Nanobody mutations against an Amycolatopsis acyl carrier protein

The starting design is a 123-residue nanobody, modelled against an acyl carrier protein from Amycolatopsis.

Target sequence: MTTPHPQPDLADLVRRTWVRVLGHDRFTDDDFYFSVGGNSLGATRVMAALGREVGTRLPVRMLFDHQTVATLVAALTARLEANAA

Starting nanobody: QVKLEESGGGSVQAGGSLRLSCAASGHTDRVVRMGWFRQVPGKEREGVARIIVRVRLTWYADSVRDRFTISQDNAKNTVYLQMNSLKLEDTAIYYCTLKFLRYDDDLSSEIVWGQGTQVTVSS

The two are predicted to dock like this:
Amino acid sequence: MTTPHPQPDLADLVRRTWVRVLGHDRFTDDDFYFSVGGNSLGATRVMAALGREVGTRLPVRMLFDHQTVATLVAALTARLEANAA
Amino acid sequence: QVKLEESGGGSVQAGGSLRLSCAASGHTDRVVRMGWFRQVPGKEREGVARIIVRVRLTWYADSVRDRFTISQDNAKNTVYLQMNSLKLEDTAIYYCTLKFLRYDDDLSSEIVWGQGTQVTVSS
């Protein structure tokens, strides 16, 4: 049975956050953030926005360690499912 | 202002089940997390389960993993804790908690605590 009102998932959240910070949507989930116009200030903005949406501070280093939408989603999922915060 | 209303506590024999409910009302559009803590008198509160409401990611303490399930009904701003295979050590006061953002553009947040509901598991 499918729900009549689908909910956004984490991948959608990460992608929309990249679009907002980068100012464009020309990337796939496997593109590197810094290769599609990202910079260090933008990385801080991405992680701060994601932290607000998930309700806990997220280290900026996560985007430097996991530079694609796909790998960042996996890292966020692991962190959020392993920790109460 | 956000208000929590808890229900579903009570007494049950070991191996039994209970379902807790927690309904949020008021300014709920900025809620980011809901969940449950528990406290045995004289001990520190411990996290039991929580859900990140916008992406539906769950977390469970190791002591309850695979026995308890947190779920949400977004239409009613309500979360449930289904507690199965209850053990004596699950006896505690269970508090619903909710975390919301005070403003859209910063990380300021507030945590609201329910008044607690007693769960008692007997042999």

Numbering runs sequentially along each chain, not by an antibody scheme. All structures and binding effects here are predicted by computation, and none is measured.

The nanobody's CDR2 lies across the target's helical residues L10, L13, V54 and L80, reaches the loop at Q7 and D9, and forms a salt bridge from its R54 to target E53. CDR1 and K99 of CDR3 meet the target around V54 and G55, while more of CDR3 rests against target R52. Each mutant is made from, and compared with, the best design so far.

1. Problem: What does L57W in CDR2 do? Solution: It is expected to enhance affinity. Leucine touches only target L80, whereas tryptophan spans L10, L80 and E81. The broad ring probably covers more nonpolar surface, outweighing the hydrogen bonds that binder R33 and R50 lose to the target backbone. L57W is carried forward.

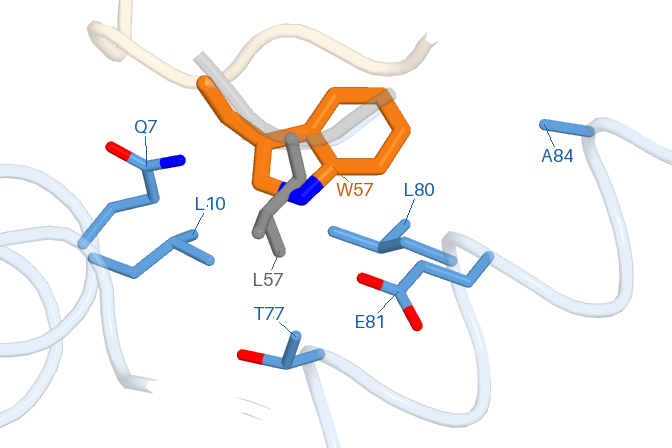
L57W is shown near target L10, L80 and E81, with the old side chain gray, the new one orange and target residues blue. In every panel, a dashed line is a polar contact in that particular model; the discussion ignores those that don't recur across predictions.

2. Problem: How does V53L in CDR2 fare? Solution: The mutant is a poorer predicted binder. Neither side chain contacts the target steadily, but binder V55 loses target L10 and binder R56 loses target D9. The effect may be indirect, through the shape of the loop.

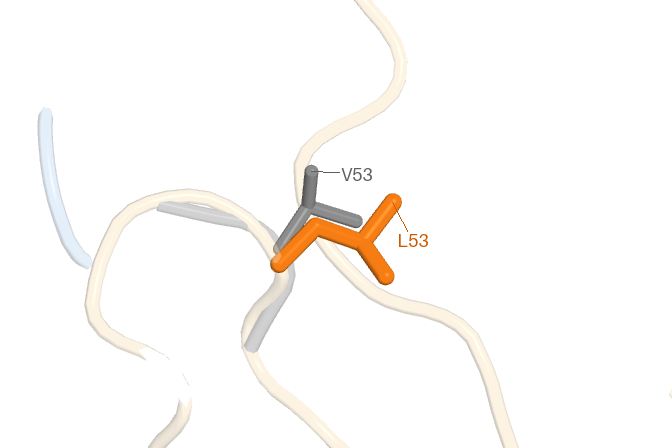
V53L is shown with no target residue close enough to draw.

3. Problem: What follows from L107F in CDR3? Solution: This mutation is computed to be unfavorable. Leucine lies against target R52 and R57, while phenylalanine keeps only R57, and binder V55 again leaves target L10. A rigid ring may fit this spot less well.

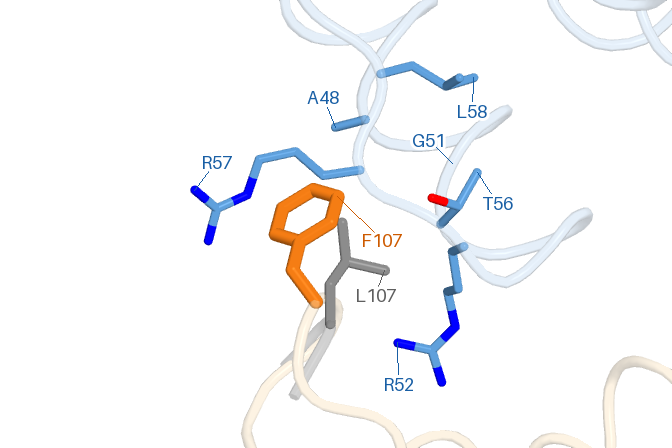
L107F is shown with target G51, R52, T56 and R57.

4. Problem: How does V55I in CDR2 affect binding? Solution: The mutant is predicted to bind more weakly. Valine sits against target D9 and L10; isoleucine meets L13 instead, and binder R56 loses target D9. Even one extra carbon seems to unseat this stretch of the loop.

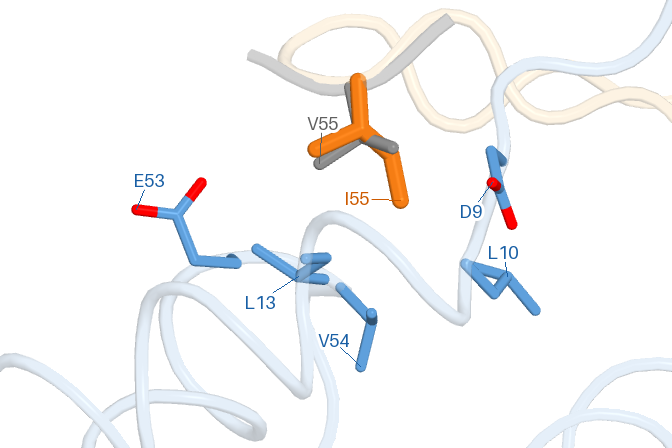
V55I is shown with target D9, L10 and L13.

5. Problem: What happens with L101K/L107F in CDR3? Solution: The pair is expected to reduce affinity greatly. Binder L101 rests on target R52, which lysine only grazes, and F107 retains just target R57. The nanobody shifts, gaining some contacts but losing others at target D9 and L10. Since L107F alone costs less, lysine probably adds harm by bringing positive charge near an arginine.

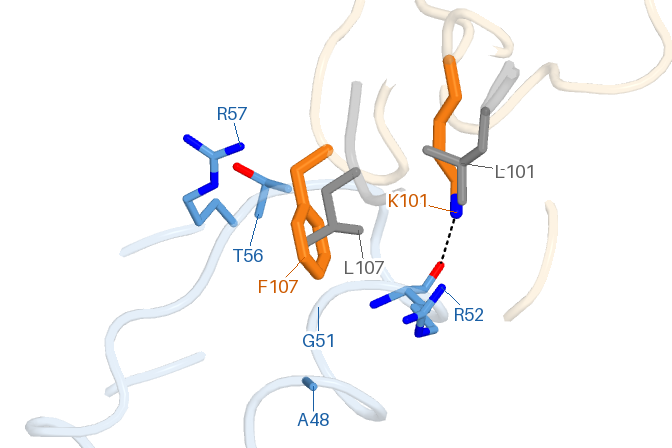
L101K/L107F is shown with target A48, G51, R52 and R57.

6. Problem: What is the effect of W59Y in CDR2? Solution: Weaker binding is predicted. Tryptophan covers target E81 and A84, but the smaller tyrosine reaches only E81. The nanobody repositions, making new hydrogen bonds to the target backbone but breaking the salt bridge from its R54 to target E53. The larger ring may help hold CDR2 in place.

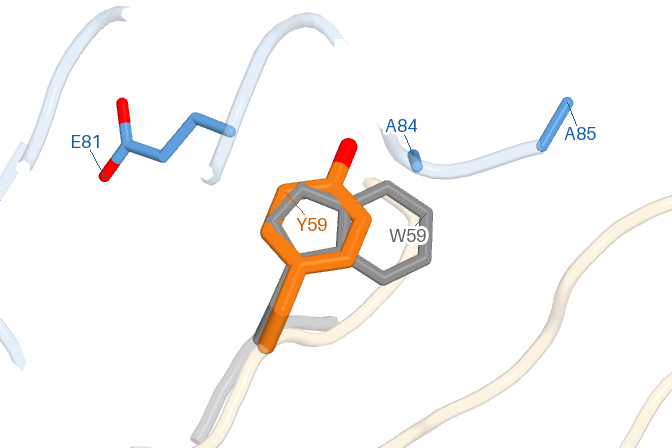
W59Y is shown with target E81, A84 and A85.

7. Problem: How does W57R/W59Y in CDR2 compare? Solution: It is a far poorer predicted binder. The two tryptophans cover target L10, L80, E81 and A84, and without them no reliable binding position emerges, so new contacts cannot be described. The drop exceeds that of W59Y alone, suggesting that arginine is ill suited to the leucine patch.

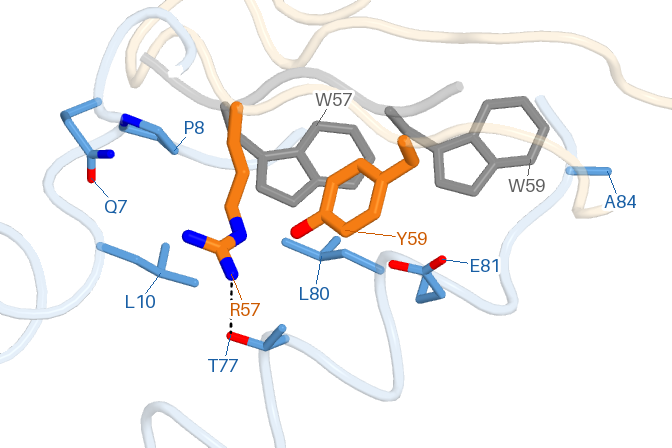
W57R/W59Y is shown with target L10, L80, E81 and A84.

8. Problem: What does L107D in CDR3 do? Solution: It is computed to be strongly unfavorable. Aspartate forms a salt bridge with target R57 but gives up leucine's contact with target R52. The binder moves, and CDR2 loses contacts at target D9 and L10. The new charge pair apparently cannot make up for that disturbance.

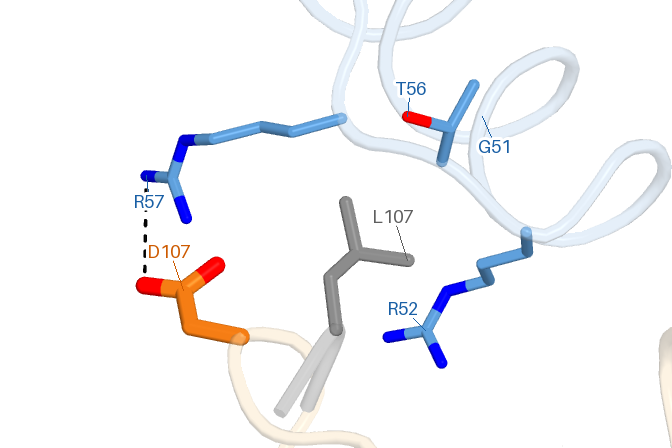
L107D is shown with target G51, R52, T56 and R57.

9. Problem: How does K99R/S109I in CDR3 fare? Solution: This mutant is predicted to bind more tightly. Arginine keeps lysine's hydrogen bond to the target G55 backbone and adds one to target N83, as does binder R33. Isoleucine settles on target G55 and T56, where serine has no lasting contact. Added hydrogen bonding and nonpolar cover could both contribute, and their shares are unknown. Both mutations are carried forward.

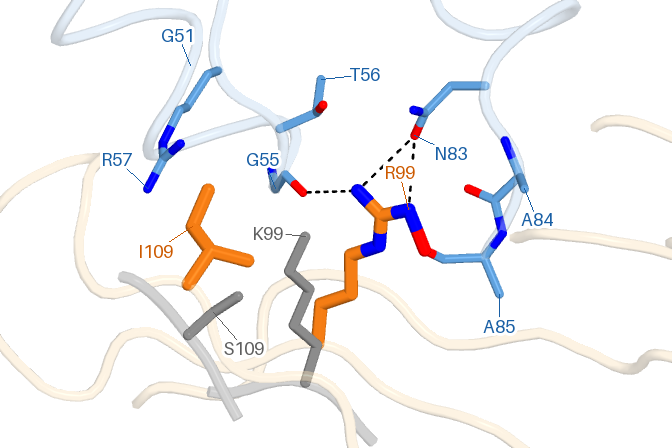
K99R/S109I is shown with target G55, T56 and N83.

10. Problem: What follows from R50W in CDR2? Solution: Predicted affinity is about unchanged. Arginine bonds to the target N83 backbone and touches A84; tryptophan lies on target L80 instead, while binder I52 loses that contact. Gains and losses seem to cancel, and the best design so far keeps R50.

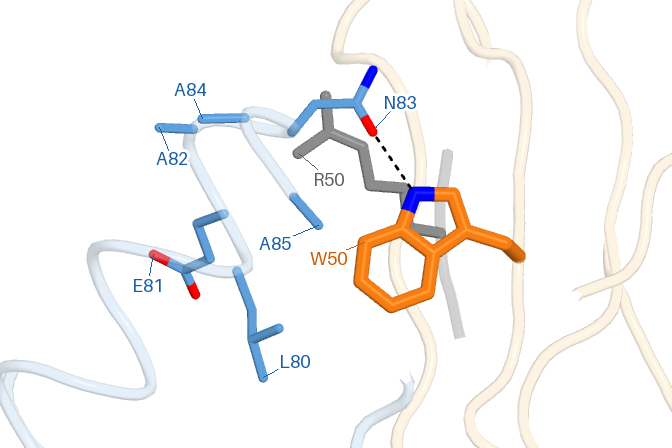
R50W is shown with target L80, N83 and A84.

11. Problem: What happens with R56N/L107Y, in CDR2 and CDR3? Solution: The combination is expected to reduce affinity. Binder R56 hydrogen-bonds to the backbone of target Q7 and P8 and forms a salt bridge with D9, whereas asparagine just brushes P8. Tyrosine, like leucine, touches and hydrogen-bonds to target R57. Losing the arginine's network is a plausible cause, but neither mutation is tested alone.

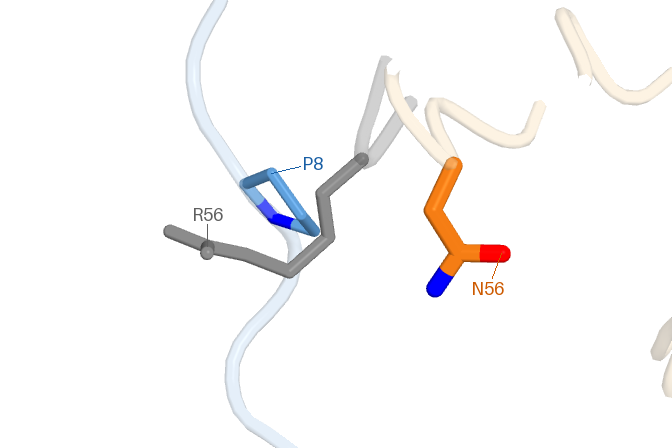
R56N is shown near target P8, with the old binder laid onto the new pose.

12. Problem: How does I52M in CDR2 affect binding? Solution: The mutant is a poorer predicted binder. Both side chains sit against target V54 and L80, so the contacts do not explain the difference. Branched isoleucine may fill this site more firmly than flexible methionine.

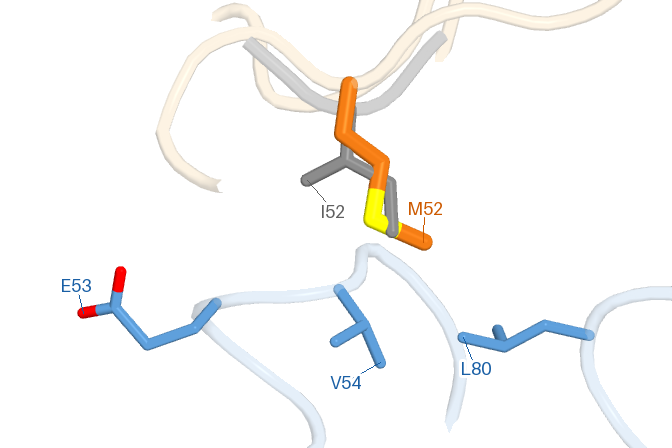
I52M is shown with target E53, V54 and L80.

13. Problem: What is the effect of R33Q in CDR1? Solution: It is computed to be favorable. Arginine's hydrogen bond to target N83 gives way to one from glutamine to the target V54 backbone. The shorter, neutral side chain may suit this helix end while easing charge crowding with binder R50 and R99. R33Q joins the best design so far.

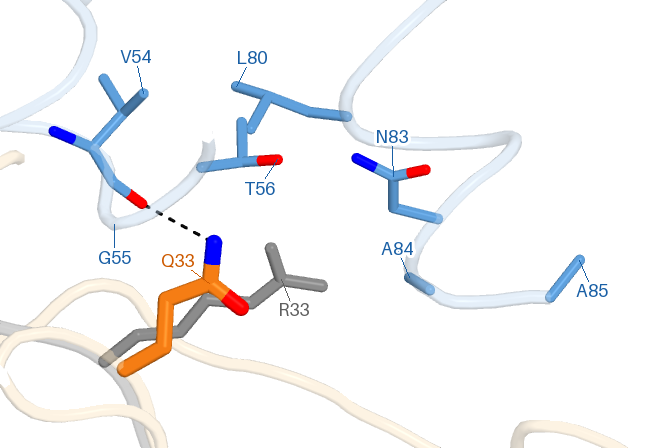
R33Q is shown with target V54, G55 and N83.

14. Problem: How does D106H in CDR3 compare? Solution: It is computed to be roughly neutral. Histidine keeps aspartate's contacts with target A48, G51 and R52 and also reaches R57. A negative charge seems dispensable here, but D106 stays.

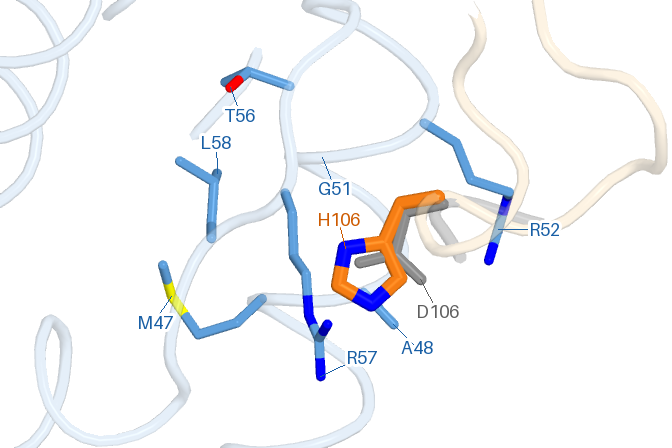
D106H is shown with target A48, G51, R52 and R57.

15. Problem: What does L107V in CDR3 do? Solution: Little change in affinity is expected. Valine scarcely reaches target R57, which leucine lies against, and binder D106 loses target R52. Close packing at 107 may therefore matter less than avoiding a ring or a charge. Leucine is retained.

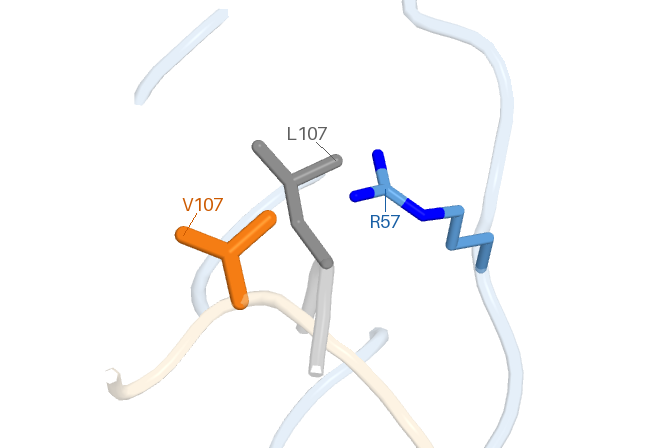
L107V is shown with target R57.

16. Problem: How does D104W in CDR3 fare? Solution: The mutant is predicted to bind about equally well. Aspartate's salt bridge to target R52 is replaced by tryptophan lying against the same arginine, perhaps an even trade. D104 remains.

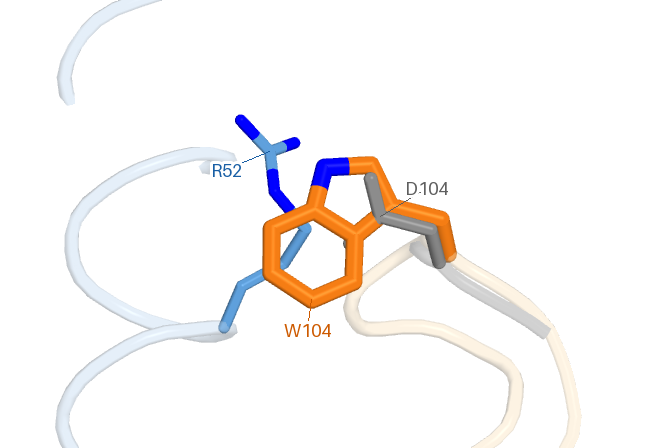
D104W is shown with target R52.

The best design overall carries R33Q/L57W/K99R/S109I. It is a far better predicted binder than the start, and its interface is modelled with confidence.

Final nanobody: QVKLEESGGGSVQAGGSLRLSCAASGHTDRVVQMGWFRQVPGKEREGVARIIVRVRWTWYADSVRDRFTISQDNAKNTVYLQMNSLKLEDTAIYYCTLRFLRYDDDLSIEIVWGQGTQVTVSS

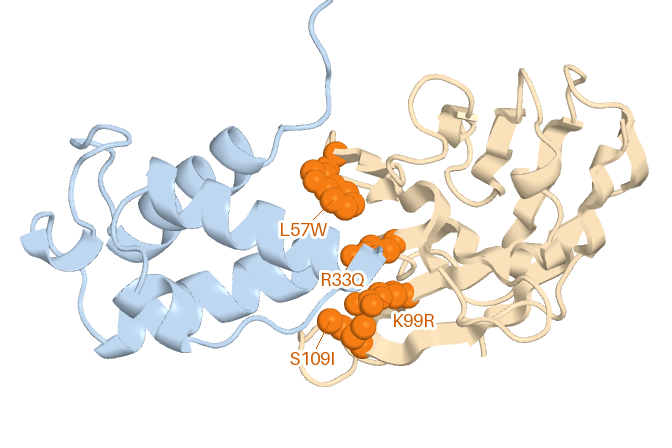
The whole final complex is shown with the target pale blue, the binder pale orange and the side chains that differ from the start as orange spheres.

Against this target, the predictions favor a CDR2 with broad rings and closely fitted branched side chains. Binder W57 covers target L10 and L80, W59 covers E81 and A84, I52 meets V54 and L80, and V55 meets D9 and L10. Binder R54 and R56 complement target E53 and D9. Around the target's V54 to T56 segment, the predictions favor neutral glutamine at binder position 33 and the pairing of R99 with I109, which supply hydrogen bonds and nonpolar cover. Near target R52 and R57, they favor leucine at 101 and leucine or valine at 107, while positions 104 and 106, like 50 in CDR2, tolerate the aromatic replacements tried.

The predictions argue against enlarging binder V53 or V55, putting methionine at 52, shrinking W59, or placing phenylalanine or aspartate at 107. Lysine at 101, arginine at 57 and asparagine at 56 also look unfavorable, although each is seen only alongside another mutation.